Point mutations in a minibinder against a Methanomicrobiales methyltransferase

The target is methyltransferase type 12 from Methanomicrobiales.

Target sequence: MIPDLVLPTCSAVTQERTYWRDRWKAQRLALLESRKSEDNSFWNDKKGIKKHFIGDLNEWREQAETRINGMGIKNGSRVLEIGAGTGVLSVPLAARGCEVIAVEPSPLMGEALTEYQRGQKTREITLIPKRWEDVTREDLGEPYDAVIASYSLMVADIGEAVLKMQHACRGTTHIFWFLTQPLWAQVNAGVWKEIHGTAFYGEPTADCLWQVLYEMGIYAHLSVEGGCNPAYYPSIEEAVTEFHDRMNCTTAEQDAILRTYFARTLAKSEKGYFLNGRALGAHIWWAAVDQ

Starting minibinder: QSEEEKIFLAAIRFLILADDKGMTKEDMRNLLANEASDEEDEDEDEDEKRIRELRKKMRKYMKKHGKSADDFFKEMFM

Folding the sequences together gives this model.
Amino acid sequence: MIPDLVLPTCSAVTQERTYWRDRWKAQRLALLESRKSEDNSFWNDKKGIKKHFIGDLNEWREQAETRINGMGIKNGSRVLEIGAGTGVLSVPLAARGCEVIAVEPSPLMGEALTEYQRGQKTREITLIPKRWEDVTREDLGEPYDAVIASYSLMVADIGEAVLKMQHACRGTTHIFWFLTQPLWAQVNAGVWKEIHGTAFYGEPTADCLWQVLYEMGIYAHLSVEGGCNPAYYPSIEEAVTEFHDRMNCTTAEQDAILRTYFARTLAKSEKGYFLNGRALGAHIWWAAVDQ
Amino acid sequence: QSEEEKIFLAAIRFLILADDKGMTKEDMRNLLANEASDEEDEDEDEDEKRIRELRKKMRKYMKKHGKSADDFFKEMFM
């Protein structure tokens, strides 16, 4: 330990620091408030399932293999995935002989994961059908060689979520998260005020998450993940249909605003129309810390 | 809705099983559009039998709600 790292003006360094935790929470709450939220869990789950299984499954498998290799997870490892969704990572991990425990609160996502795993004839994945907030030590059992949260920490109390992940981990912890706003949030920011007359607030981003980790005494690696994962639409109307639901549109006039916006902003390719923007992710990770 | 959630799961199970059997998306679309046969084939394996039963369930849903096979396919698989 280096006892003299305290700066002359840093009495706050010797106190419990929650500045970035509170900013994360405030941003999450502002986002939820701006969306005029109804419970859209079925719609969101349905879209995620379609995106995975109706898309190019080989492309998804290749992306999963790249991420698994980048995490350095050894075959046969004991792995916890938080927010496993449809099993995009969990199933390839199980195919490598890993003992996978998947936390996924959505019954629809869990069923899709189970069907995906069954079709691939991999080692059985243990499913914990709970929100991460509700998972107990008894649920988790022995510590994990890897703990993974891939775009899944949609929580107000990020500090508590991270503490629980850290307690579960004997190896490495990996968080994939938005470094810049995701493409859907960029669309919302561009057209929300015209449609709803109010401000739109985006996701808290990985820079904030890294600062939360720092103030908790976790000194994580951060790798910038470039590249777009654009949604392709057969026509502008399919994009309007998606954002009709995502933005809680209710009128033909609101749809016309979306249509005009997408006519101006969508790019064309042989795969269809797509959001021409750049969204960066982050891979934040750290090894279990000796006290 | 419970009914809507159940039919979506049936559609996803069908998609996964049919893909595992080597069916293309067009094969799946044609199978759903075809009115000809819900008849058992004595040589069906378990997966083929399950595919047939899922198809039957989906076609029943389409009739109940006045949906064409094309509309159902677009809703569930596009």

All structures and binding outcomes here are computed predictions, with no laboratory measurement behind them.

Design 1. K57Q, in the binder's third helix, ranks about level with the starting design. Neither the lysine nor the glutamine keeps a contact with the target, so removing this positive charge appears to matter little to the interface. The starting design remains the incumbent.

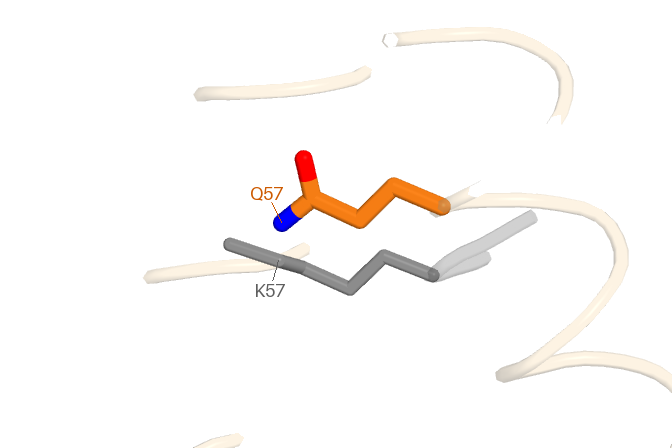
Binder mutation K57Q, with the old side chain in gray and the new one in orange; target residues are blue in close-ups, though none is near enough to appear here. Throughout, dashed lines are the polar contacts of just the one model drawn; a bond that most other predictions lack is treated as absent in the text.

Design 2. F77K, in the binder's fourth helix, weakens predicted binding. The phenylalanine rests against target I54, whereas the lysine variant cannot be placed on the target with confidence, leaving its contacts unknown. A charged side chain is probably a poor substitute for a ring that covers a hydrophobic isoleucine. F77 stays.

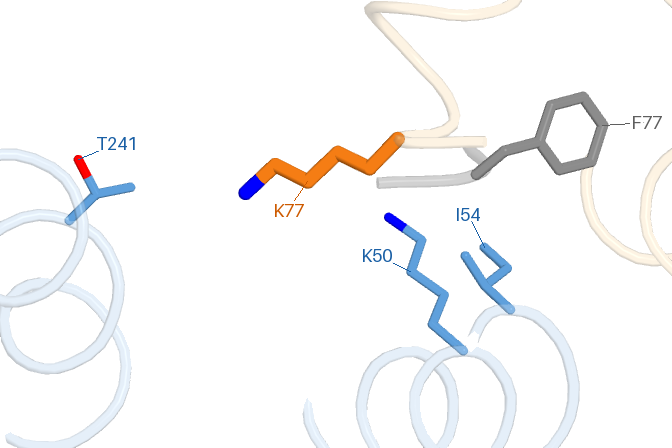
Binder mutation F77K, shown with target K50, I54 and T241.

Design 3. With F8K, in the binder's first helix, the design ranks worse. F8 lies against target K46, I49, K50 and L108, where two aliphatic side chains and the hydrocarbon stems of two lysines can accommodate a ring. The variant has no reliable bound arrangement. A reasonable inference is that lysine gives up hydrophobic packing while bringing positive charge toward two target lysines, and the mutation is dropped.

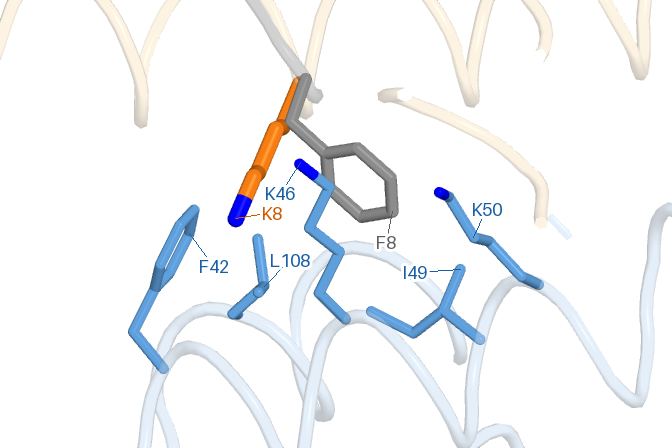
The F8K variant overlaid on the earlier design's pose, with target F42, K46, I49, K50 and L108.

Design 4. D19N, farther along the binder's first helix, ranks better. The aspartate only grazes target L57, and the asparagine grazes both L57 and R61. Elsewhere, binder K25 stops packing against target I54. A neutral amide may be easier than a carboxylate to hold beside a leucine, but such faint contacts do not really explain the gain. The D19N variant becomes the incumbent.

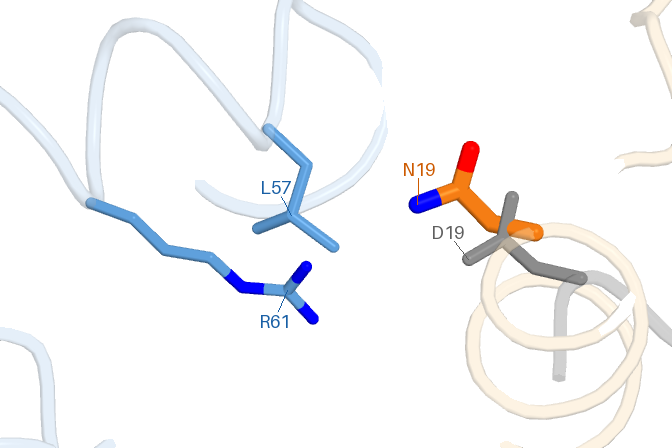
Binder mutation D19N, shown with target L57 and R61.

Design 5. M76N leaves predicted binding essentially unchanged. This methionine in the binder's fourth helix just brushes target K50 and I54, and asparagine does likewise while also brushing K46. There seems to be little packing to lose by making the position shorter and more polar. The incumbent keeps M76.

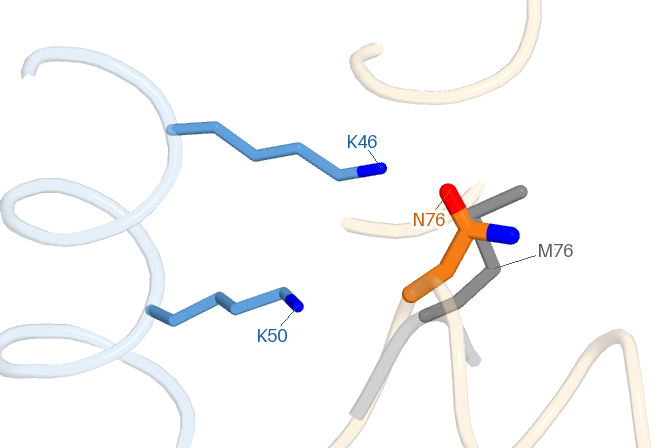
Binder mutation M76N, shown with target K46 and K50.

Design 6. L9V, in the binder's first helix, ranks about the same as the incumbent. Leucine sits against target L108 and E111, which the shorter valine scarcely reaches. Binder F8 trades target I49 and K50 for F42, and binder E75 loses its backbone hydrogen bond to target K50. Meanwhile, binder R13 gains a salt bridge to target E111, and binder I16 meets target A112. These changes may roughly cancel, and L9 is retained.

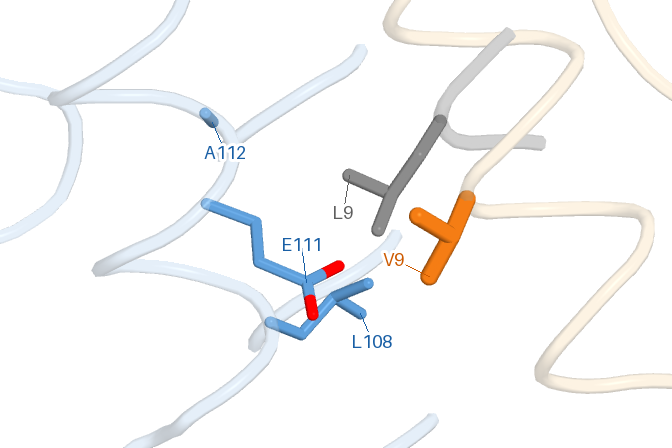
Binder mutation L9V, shown with target L108, E111 and A112.

Design 7. D20Y makes no appreciable difference to the ranking. In the incumbent, this first-helix aspartate forms a salt bridge with target R61 and a hydrogen bond with Q120. Tyrosine gives up both and lies against target G119. Glycine leaves room on a helix surface for a ring, so the new packing may offset the lost polar contacts. The mutation is not carried forward.

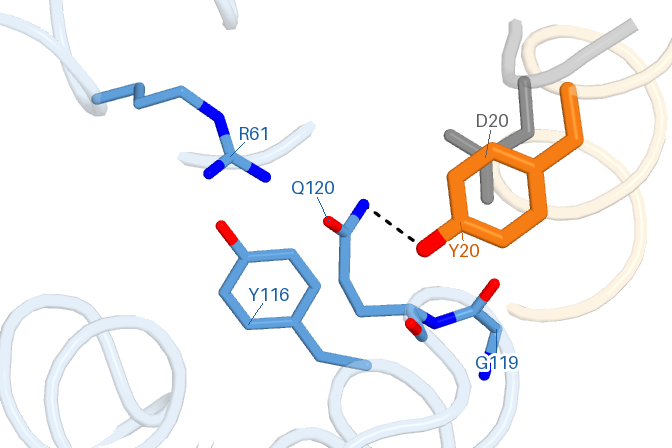
Binder mutation D20Y, shown with target R61, Y116, G119 and Q120.

Design 8. Predicted binding holds steady with L17F, also in the binder's first helix. Leucine makes only glancing contact with target E115, and phenylalanine finds no lasting partner. Binder R13 gains a salt bridge to target E111, and binder N19 a hydrogen bond to the backbone of target F53. Against that, target I54 loses its packing with binder L15 and its backbone hydrogen bond with binder K25. The extra bulk brings no evident net benefit, so L17 stays.

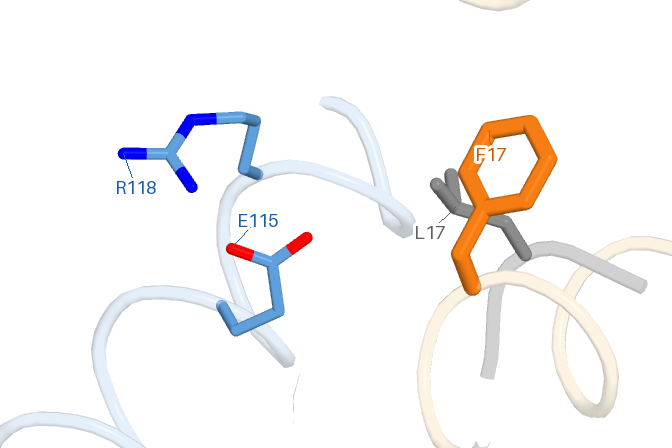
Binder mutation L17F, shown with target E115 and R118.

Design 9. L15Y strengthens predicted binding. At this first-helix position, both leucine and tyrosine press against target F53 and I54, but the broad aromatic ring may cover that hydrophobic pair more fully. Binder I12 also gains contact with target I54, and binder R50 no longer sits near the like charge of target R118, either of which could contribute. The new incumbent carries L15Y together with D19N.

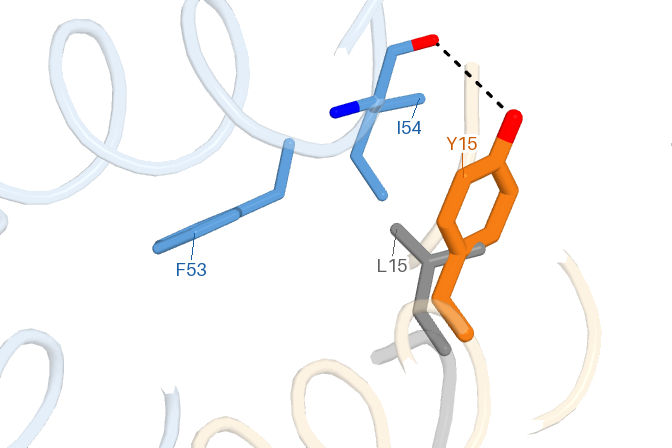
Binder mutation L15Y, shown with target F53 and I54.

Design 10. M76Y ranks on a par with the incumbent. Like methionine, tyrosine only skims target K50 and I54, although binder M78 picks up a backbone hydrogen bond to target K50. Since a small amide and a large ring both make little difference, binder position 76 looks peripheral. Methionine is kept.

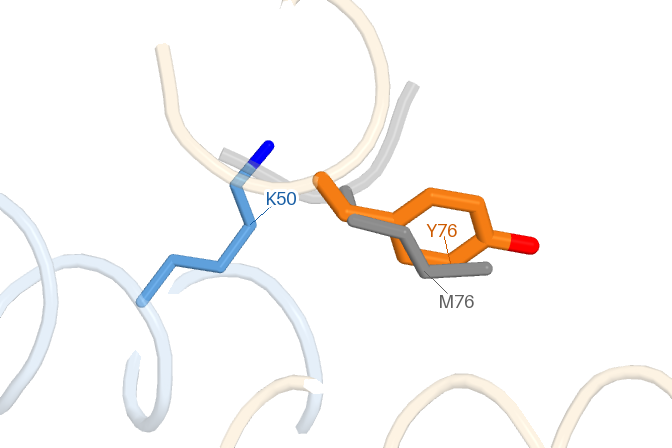
Binder mutation M76Y, shown with target K50.

Design 11. With E5D, near the start of the binder's first helix, predicted binding is stronger. Glutamate leans on target F42, whereas aspartate forms a salt bridge with target K46 and packs against L108. The charge is the same, so the likely cause is geometry: a side chain shorter by one methylene seems to put the carboxylate where the lysine can pair with it. E5D joins L15Y and D19N in the incumbent.

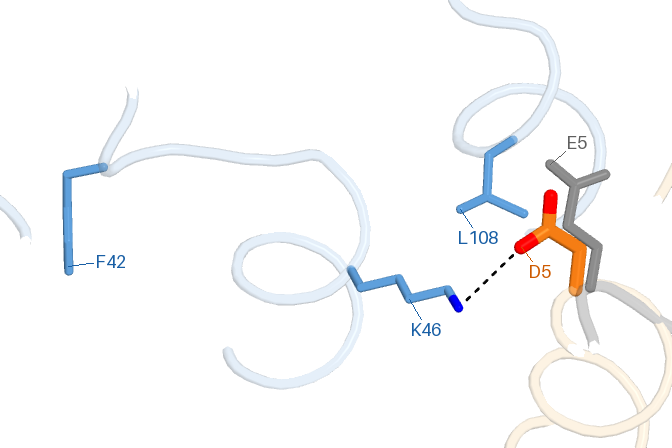
Binder mutation E5D, shown with target F42, K46 and L108.

Design 12. Y15V ranks worse. In the current incumbent, binder Y15 covers target F53 and I54 and also hydrogen bonds to the I54 backbone. Valine keeps only the packing against I54, presumably because it is too short to span the pair, and it has no hydroxyl to offer. Binder D5 and I16 also lose contact with target L108 and L57, respectively. New packing of binder N19 against target L57 and binder K25 against target I54 apparently falls short of compensating, and Y15 stays.

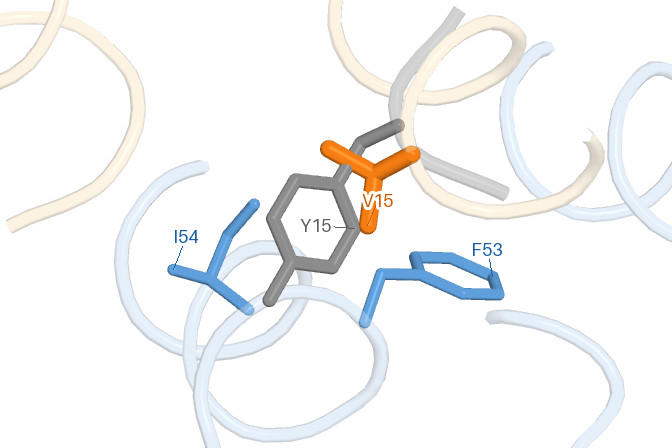
Binder mutation Y15V, shown with target F53 and I54.

Design 13. Y15M gives weaker predicted binding. Methionine is longer and more flexible than valine, yet it too keeps only the packing against target I54, losing F53 and the backbone hydrogen bond. The same binder D5 and I16 contacts disappear, while binder K25 again meets target I54. Hydrophobic length alone therefore seems unable to replace a ring with a hydroxyl at its tip. The incumbent stands.

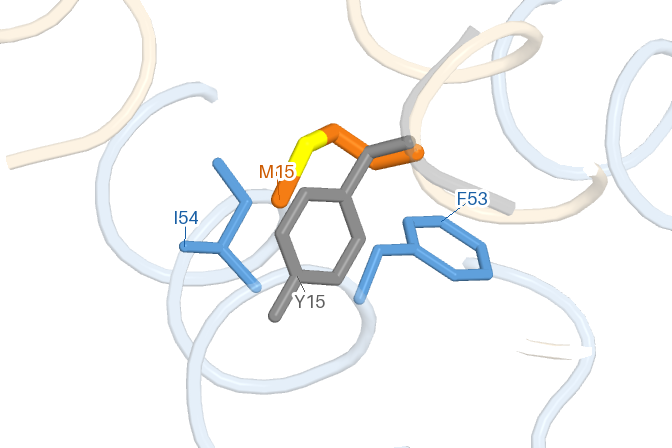
Binder mutation Y15M, shown with target F53 and I54.

Design 14. I16Y, in the binder's first helix, ranks far worse. Isoleucine nestles among target F53, L57 and Y116. Tyrosine keeps the latter two but leaves F53 and extends to G119. Binder R13 also loses its packing against target R118, and hydrogen bonds vanish between binder N19 and target N58 and between binder K25 and the backbone of target I54. The ring is probably too large for this site and unsettles the surrounding interface, so I16 is retained.

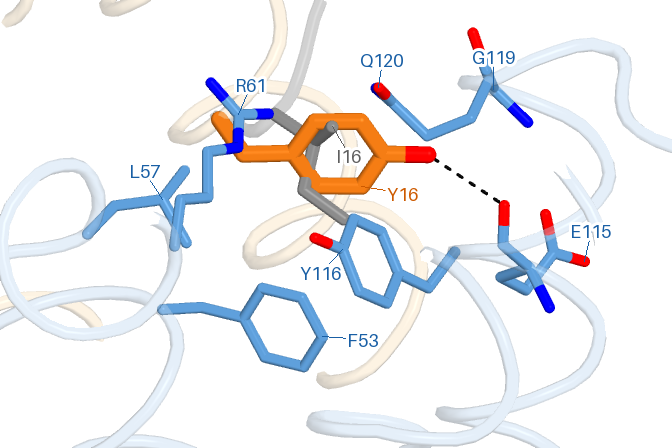
Binder mutation I16Y, shown with target residues including F53, L57, Y116 and G119.

Design 15. D20T makes predicted binding much weaker. Threonine loses the aspartate's salt bridge to target R61 and hydrogen bond to Q120, with no stable contact in return. Binder L9 loses target A112, binder I12 loses target F53 and I54, and binder R50 again approaches the like charge of target R118. Lost charge is unlikely to be the whole explanation, since D20Y is tolerated in an earlier incumbent. Tyrosine may supply replacement packing that threonine cannot, though the differing backgrounds limit the comparison. D20 stays.

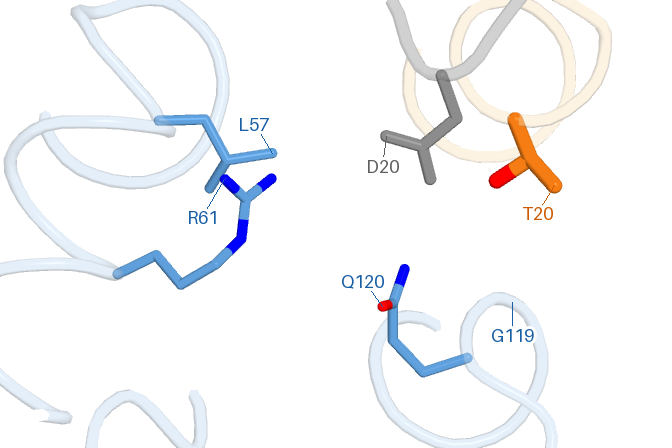
Binder mutation D20T, shown with target L57, R61, G119 and Q120.

The best overall is design 11, carrying E5D, L15Y and D19N. It ranks far better than the starting design, and its interface is predicted with confidence.

Final minibinder: QSEEDKIFLAAIRFYILANDKGMTKEDMRNLLANEASDEEDEDEDEDEKRIRELRKKMRKYMKKHGKSADDFFKEMFM

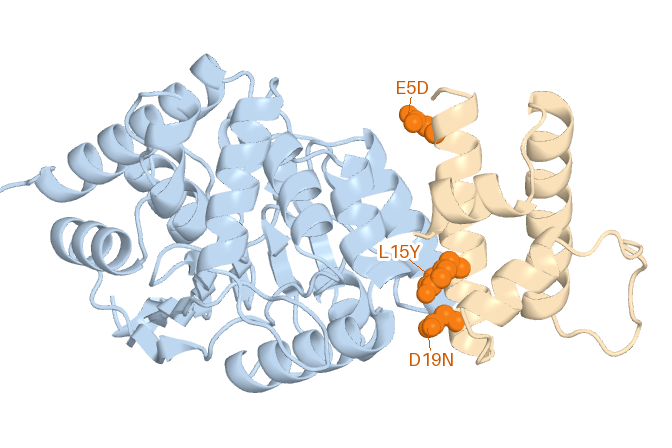
The whole final complex, with the target in pale blue, the binder in pale orange and the side chains that differ from the start as orange spheres.

For this target, the predictions favor a binder whose first helix lays a hydrophobic face across target I49, F53, I54, L57, L108 and Y116. On the binder, that means phenylalanine at 8, leucine or valine at 9, tyrosine at 15 for packing and a hydrogen bond to the target backbone, and a compact isoleucine at 16. Binder I12 lies in the middle of this face, though no mutation tests it, and binder F77 adds cover for target I54 from the fourth helix.

Around that core, the predictions favor short polar side chains: binder D5 paired with target K46, binder N19 with target N58, and binder D20 with target R61 and Q120. Binder R13 also forms a modelled salt bridge with target E115, but is untested. Binder positions 17, 57 and 76 are indifferent to the mutations tried. The substitutions to avoid in the binder are lysine at 8 or 77, valine or methionine at 15, and above all tyrosine at 16 or threonine at 20.